User: The target is the iron-sulfur cluster insertion protein ErpA: MASIINITDAAAKQIKTILESEYDKKALRISIEGGGCSGFSYKFELESNKCEDDVVFEKNGSQIFIDKISLSYIANSEIDFVDTLLSKSFQIRNPNAISSCGCGTSFSM

The starting nanobody, numbered sequentially like the target, is: QVQLVESGGGLVQPGGSLRLSCAASGFGFEYYNMNWVRQPPGKGLEWVSDINAEGTIRTYADSVEGRFTIIRDNDKKMVYLQMTSLKTEDTAVYYCARGPVLGGPLRNPSYLSYEGQGTQVTVSS

A model of the two together, with the target as the first chain:
Amino acid sequence: MASIINITDAAAKQIKTILESEYDKKALRISIEGGGCSGFSYKFELESNKCEDDVVFEKNGSQIFIDKISLSYIANSEIDFVDTLLSKSFQIRNPNAISSCGCGTSFSM
Amino acid sequence: QVQLVESGGGLVQPGGSLRLSCAASGFGFEYYNMNWVRQPPGKGLEWVSDINAEGTIRTYADSVEGRFTIIRDNDKKMVYLQMTSLKTEDTAVYYCARGPVLGGPLRNPSYLSYEGQGTQVTVSS
């Protein structure tokens, strides 16, 4: 299957930096939870081990784990890292999202 | 290995002030949003305030807005809660809590990780 998640260079670099700050963390986990103002939220965690249902995406040596259920919500998305005057954050540009709320951490379908 | 140690609580009269401290260790403190939550006597946890990893965005529960200030010092790995104009309803055990890694939502208690034993604040005449 062709890649269905695009990771920018900025995101890959930031992932590597954050992983180096914690003991025995190997990947960024992205998952979808119910809740938030638009019905779903992105959750970002540092992870030591892949789970059975995870799909692994890699860019420049940085890894992202996404479980198959969460992946169905964000298929064909771009994972970017944005540095603004107010904050630094990962952004998910999700073509499946109909709307979002806040700074892009919630969405609807 | 993750540790959050709260301190600075005590007994204070209504209208008084306290500054709570939270010392963090065992994780990349500068990459996490940080929070204060509290547990009033006989009640569940109540979110109080958060601050983003950079310290540039701070938010507060309506009940404490204008009276409490959250502050962080990433060099010392510390979070503070400056409390003023204290009321009896502020009586609670106060916990600092680790929020999401960079890019996670603010004001979302479902992402909080609680590691410390808390510090007691009692506001009483």
């Amino acid at each position: 299957m062709a890649s269905i998640i695009n990771i920018t260079d900025a995101a890959a670099k930031q992932i590597k930096t954050i992983l180096e700050s914690e003991y025995d963390k190997k990947a960024l986990r992205i998952s979808i939870e119910g809740g938030g103002c638009s019905g779903f939220s992105y959750k970002f965690e540092l992870e030591s081990n892949k789970c059975e249902d995870d799909v692994v995406f890699e860019k420049n040596g940085s890894q992202i784990f996404i479980d198959k259920i969460s992946l169905s919500y964000i298929a064909n998305s771009e994972i970017d890292f944005v540095d603004t005057l107010l904050s630094k954050s990962f952004q998910i540009r999700n073509p499946n999202a109909i709307s979002s709320c806040g700074c892009g951490t919630s969405f609807s379908m | 290995q993750v540790q959050l140690v709260e301190s600075g609580g005590g007994l204070v009269q209504p209208g008084g002030s306290l500054r709570l401290s939270c010392a963090a260790s065992g994780f990349g403190f500068e990459y996490y949003n940080m929070n204060w939550v509290r547990q009033p006597p006989g009640k569940g946890l109540e979110w109080v305030s958060d601050i983003n990893a950079e310290g540039t965005i701070r938010t507060y529960a309506d009940s404490v807005e204008g009276r409490f200030t959250i502050i962080r010092d990433n060099d010392k790995k510390m979070v503070y809660l400056q409390m003023t104009s204290l009321k009896t309803e502020d009586t609670a055990v106060y916990y600092c809590a680790r929020g999401p890694v960079l890019g996670g939502p603010l004001r979302n208690p479902s992402y909080l990780s609680y590691e410390g034993q808390g510090t007691q604040v009692t506001v009483s005449s």

Advisor: All structures and binding outcomes here come from computed predictions, not measurements.

User: What do the binder mutations F27->N, V101->M and G103->V do?

Advisor: The starting design has no reliable pose from which to read contacts. This variant is expected to be a weaker binder and is dropped. It also lacks a reliable pose, leaving the cause unclear.

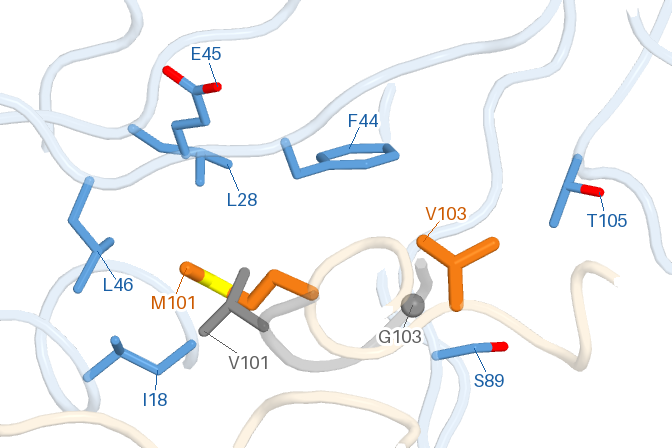
V101->M and G103->V near target F44 and L46, with old side chains gray, new ones orange and target residues blue. These views use one predicted model apiece and draw its polar contacts as dashes; only those that persist from model to model count as bonds in the text.

User: What about R58->A with L102->F?

Advisor: Neither old residue has assignable contacts. A stronger binder is expected, and it becomes the parent. A58 makes no consistent contact, while F102 nestles among target I18, F81, K88 and F90, pairing backbones with F90. The ring plausibly anchors the loop in this largely hydrophobic pocket, though either mutation could contribute.

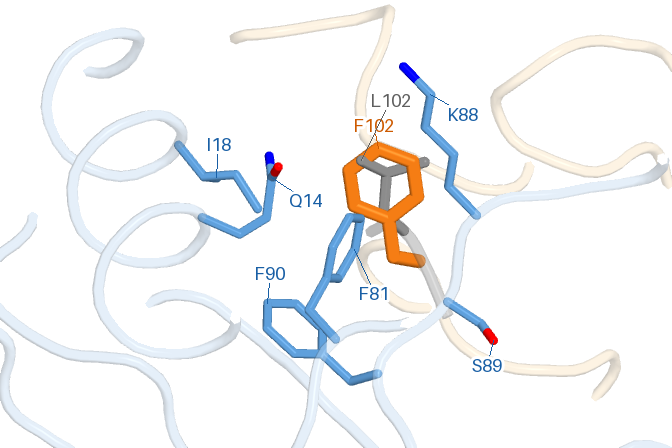
L102->F among target I18, F81 and F90.

User: And E54->L?

Advisor: E54 rests against target S87 and K88, hydrogen-bonding to the K88 backbone. Predicted binding is about the same, so the parent stays. Leucine keeps the packing without the bond, and binder T56 now meets target L86, suggesting the bond is dispensable or compensated.

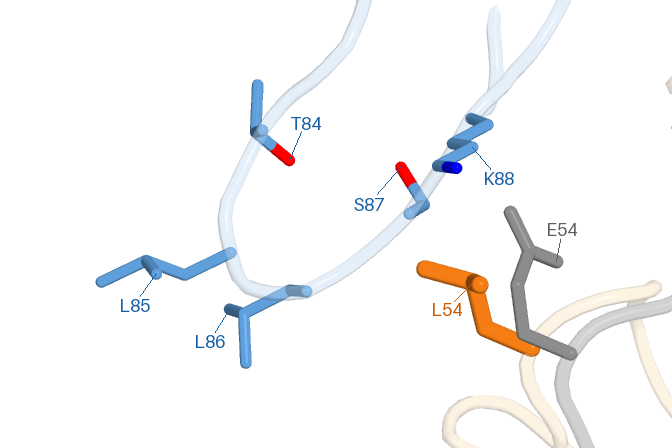
E54->L beside target S87 and K88.

User: The next step combines P100->S, F102->H and Y111->F.

Advisor: P100 grazes target F44, F102 fills the pocket, and Y111 touches target E33. The result is expected to be a much stronger binder, and all three carry forward. S100 hydrogen-bonds to the target's F44 backbone. H102 keeps the pocket, adding bonds to target Q14 and the K88 backbone, while F111 adds target G34 and bonds through its backbone to target K43. These bonds may secure the loop along the target's strands, but no mutation earns sole credit.

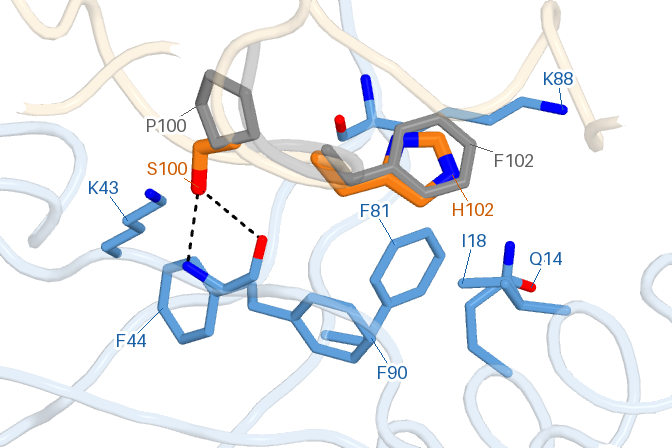
F102->H and P100->S with target Q14, F44 and K88.

User: How do S100->F, G103->Y and L106->V fare?

Advisor: S100 bonds to target F44, G103 brushes target F44 and T105, and L106 lies against target K43. This is expected to be a far weaker binder. Y103 gains packing on target Y42, F44 and T105, but F100 loses the bond and V106 loses steady contact. Those losses probably outweigh the gain.

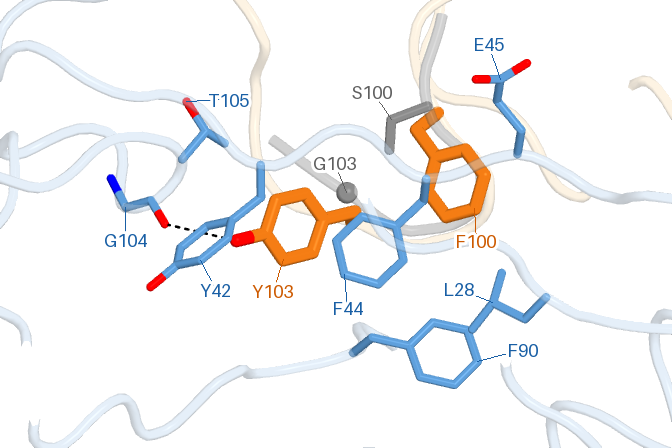
G103->Y and S100->F near target Y42, F44 and T105.

User: What of E54->D, H102->L and F111->Y?

Advisor: E54 contacts target S87 and K88, H102 the pocket, and F111 target E33, G34 and K43. An equally good binder, roughly, is expected, so the parent stands. D54 scarcely reaches K88, L102 holds the pocket without side-chain hydrogen bonds, and Y111 bonds to the G34 backbone. Hydrophobic filling may substitute for histidine's polar contacts.

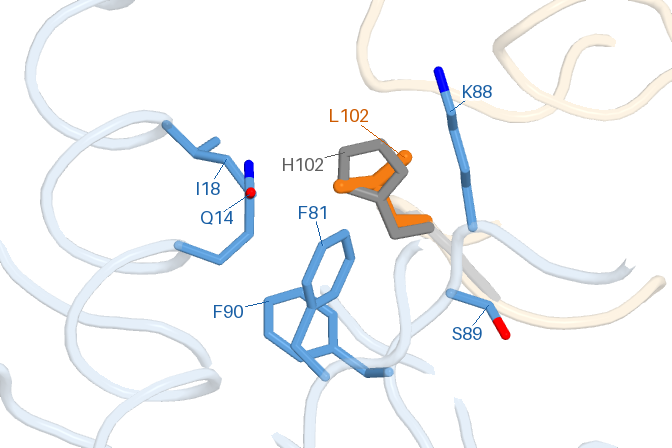
H102->L among target Q14, I18, F81 and F90.

User: And S100->R alone?

Advisor: Serine bonds to the target's F44 backbone. With arginine, the design is expected to be a much weaker binder, and it has no reliable pose. The long, charged chain probably cannot fit so near the strand.

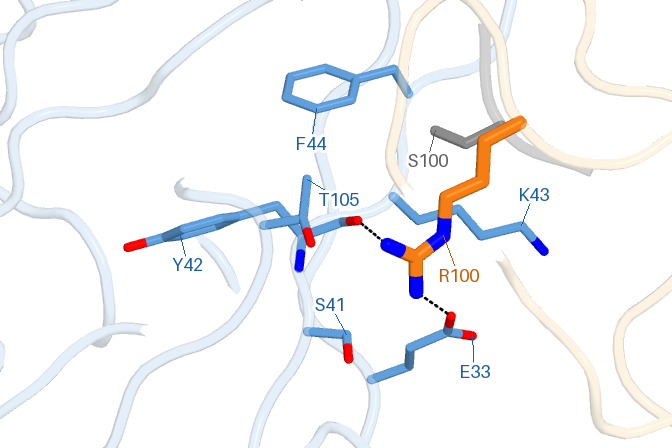
S100->R near target K43 and F44.

User: What follows from Y31->S, T56->V and G104->A?

Advisor: On the target, Y31 contacts I18, T56 bonds to the L86 backbone, and binder G104 skims T105. A far weaker binder is expected. S31 hardly reaches I18, V56 touches L86 without bonding, and A104 meets T105. Bonds to target E22 and Q14 also disappear, so the cost may be spread across several sites.

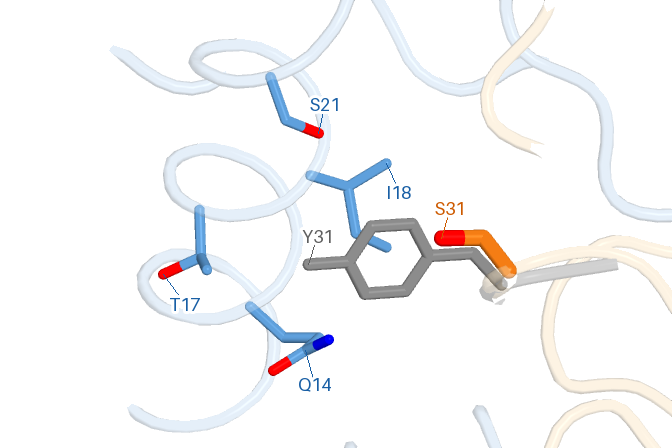
Y31->S beside target I18 and S21.

User: How about F27->H, V101->W and L106->Q?

Advisor: F27 grazes target E22, V101 touches target I18 and pairs backbones with target F44, and L106 meets target K43. The variant is expected to be a much weaker binder and cannot be placed reliably. Tryptophan may crowd the backbone pairing, though its effect is not isolated.

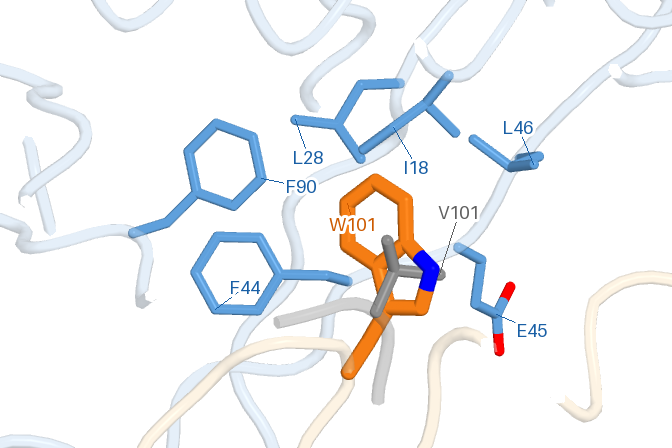
V101->W near target I18, F44 and L46.

User: Next come Y31->M, G104->L and F111->E.

Advisor: Y31 contacts target I18, G104 skims target T105, and F111 covers target E33 and G34. The expectation is a far weaker binder. M31 retains I18, L104 gains packing, and E111 bonds to target G36 and S41, yet binder H102 loses its bonds to target Q14 and K88. Charge repulsion with E33, or losing glycine's flexibility, could be responsible.

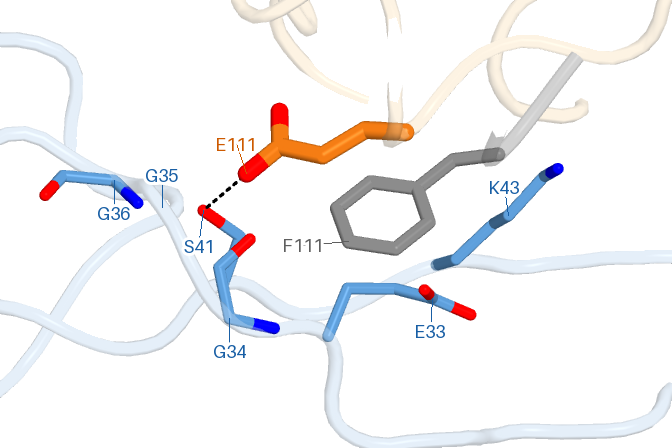
F111->E beside target E33, G36 and S41.

User: What does H102->F do by itself?

Advisor: H102 occupies the pocket, bonding to target Q14 and the K88 backbone. Phenylalanine is expected to give a stronger binder, which becomes the parent. It gives up those bonds but keeps the packing and the backbone pairing with target F90, while binder Y31 gains a bond to target S21. Nonpolar filling seems to matter more here than side-chain hydrogen bonds, so the earlier triple mutation probably gained despite its histidine.

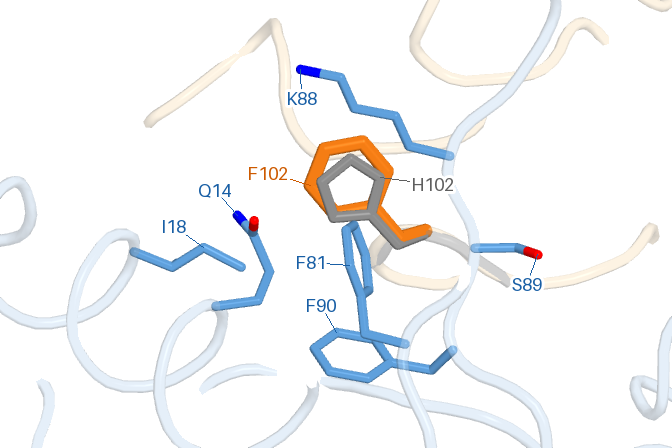
H102->F among target I18, F81 and F90.

User: And Y31->W with G104->Y?

Advisor: Y31 contacts target I18 and S21, and G104 brushes target T105. A comparable binder is expected, and neither is kept. W31 retains I18 and bonds to target E22, while Y104 lies against target Y42 and F44 and bonds to the target's I92 backbone. Glycine is apparently replaceable, perhaps when new contacts repay the cost.

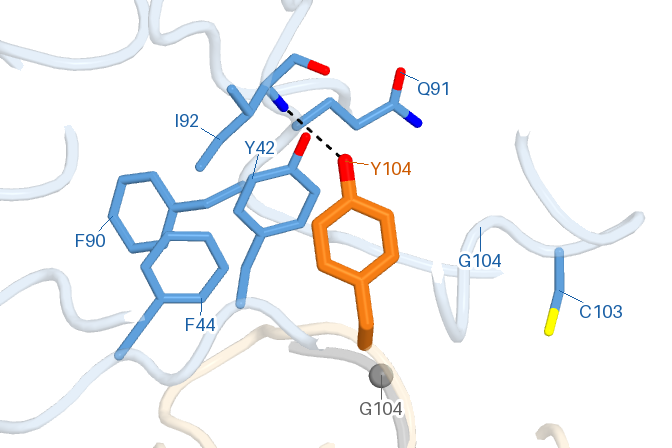
G104->Y near target Y42, F44 and I92.

User: What happens with S100->I and L106->I?

Advisor: S100 bonds to target F44, and L106 leans on target K43. Together these are expected to make a much weaker binder. I100 touches K43 and F44 without the bond, and I106 shifts to target E33. Nonpolar contact seems a poor substitute for serine's hydroxyl, though both mutations may matter.

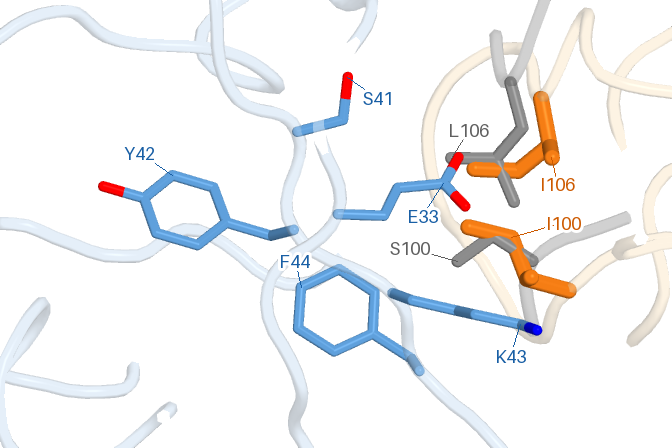
S100->I and L106->I near target E33, K43 and F44.

User: Consider G28->L, Y31->L and Y32->F.

Advisor: G28 bonds through its backbone to target E22, Y31 contacts target I18 and S21, and Y32 grazes target L46. A far weaker binder is expected, with no dependable pose. The mutations may disrupt this loop's fit against the target helix.

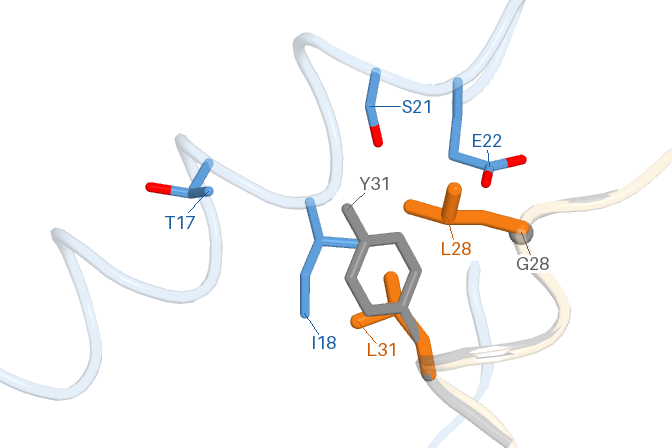
Y31->L and G28->L overlaid on the parent's pose, near target I18, S21 and E22.

User: What about V101->M and G104->Q?

Advisor: V101 pairs backbones with target F44 and lies along F44, E45 and L46, while G104 skims target T105. This pair is expected to yield a much weaker binder. M101 adds target I18 and Q104 meets target C103 and T105, but binder Y31 loses its bond to target S21. Extra bulk may displace the neighboring loop.

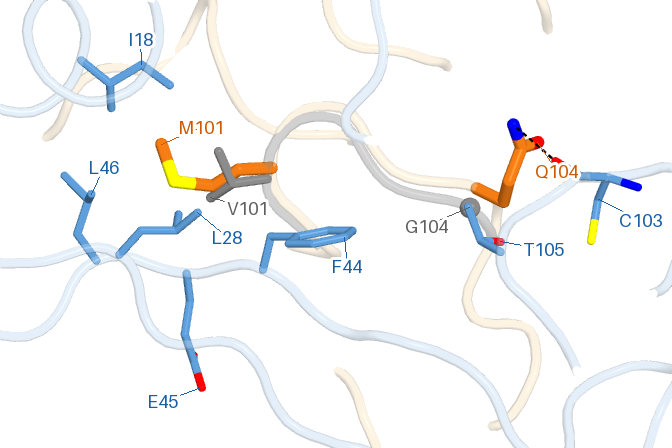
V101->M and G104->Q near target I18, F44 and T105.

User: And E54->D, S100->N and F102->L?

Advisor: E54 and S100 bond to the target backbone at K88 and F44, and F102 fills the pocket. Little change in binding is expected, so the parent remains. D54 only brushes K88, L102 stays in the pocket, and N100 bonds to the backbones of target Y42 and F44. Small, polar asparagine plausibly does serine's job.

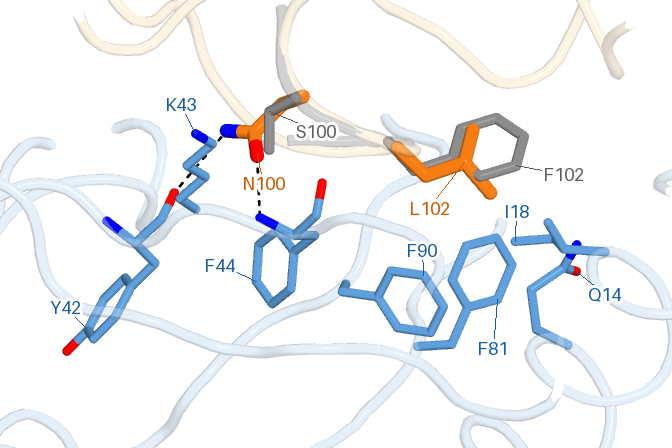
F102->L and S100->N with target Y42, F44, F81 and F90.

User: What does V101->M do alone?

Advisor: Valine lies along target F44, E45 and L46. Methionine is expected to make a far weaker binder even without G104->Q. It keeps the backbone pairing and again reaches target I18, while binder Y31 again loses its bond to target S21. The space probably suits a compact side chain.

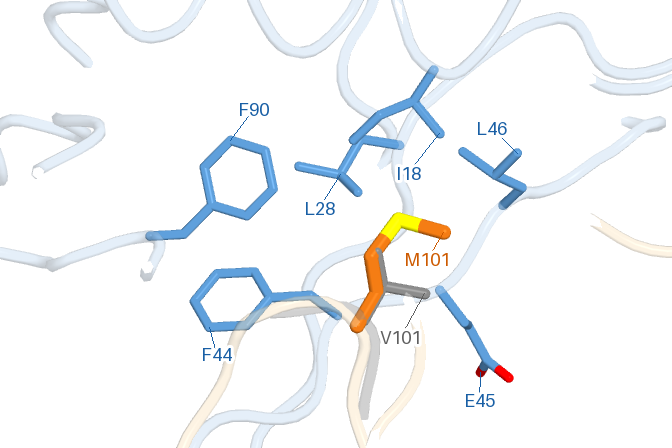
V101->M near target I18, F44 and L46.

User: And F102->Y?

Advisor: F102 sits among target I18, F81, K88, S89 and F90. Tyrosine is expected to give a similar binder and is not adopted. Its contacts are the same, suggesting the hydroxyl is tolerated but adds little.

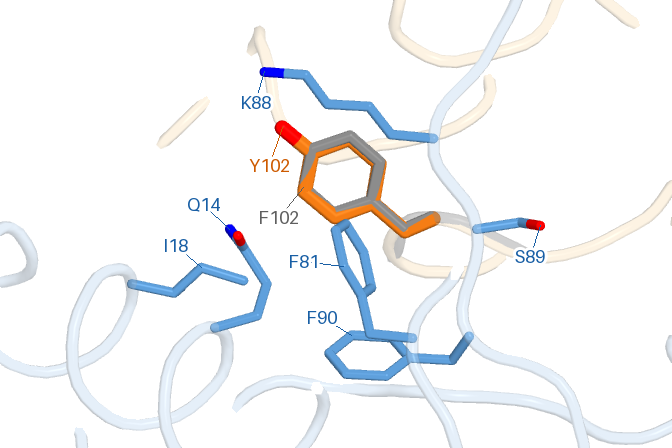
F102->Y among target I18, F81 and F90.

User: Which design is best overall, and what does this target want?

Advisor: The best carries R58->A, P100->S, L102->F and Y111->F, and is expected to be a much stronger binder than the start, with a confidently modelled interface: QVQLVESGGGLVQPGGSLRLSCAASGFGFEYYNMNWVRQPPGKGLEWVSDINAEGTIATYADSVEGRFTIIRDNDKKMVYLQMTSLKTEDTAVYYCARGSVFGGPLRNPSFLSYEGQGTQVTVSS

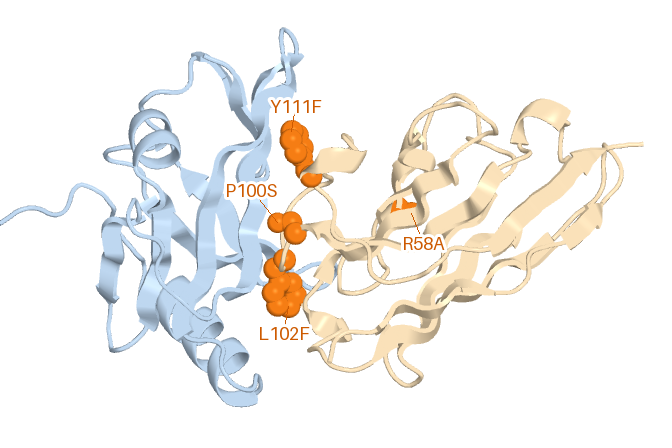
The final complex, target pale blue and binder pale orange, with side chains that differ from the start as orange spheres.

The predictions favor an interface built on binder positions 100 to 102: a small polar residue at 100 that bonds to the target's F44 backbone, compact valine at 101 pairing with that strand, and phenylalanine or tyrosine at 102 in the pocket of target I18, F81 and F90. Binder G28 and Y31 support it near the helix, as do L106 and F111 at target K43, while position 54 is tolerant.

They disfavor arginine at 100 and methionine at 101. Combined mutations also argue, less certainly, against hydrophobic bulk at 100, tryptophan at 101, replacing L106, or losing the aromatic ring at 31 or 111. Extra contacts alone do not ensure stronger predicted binding.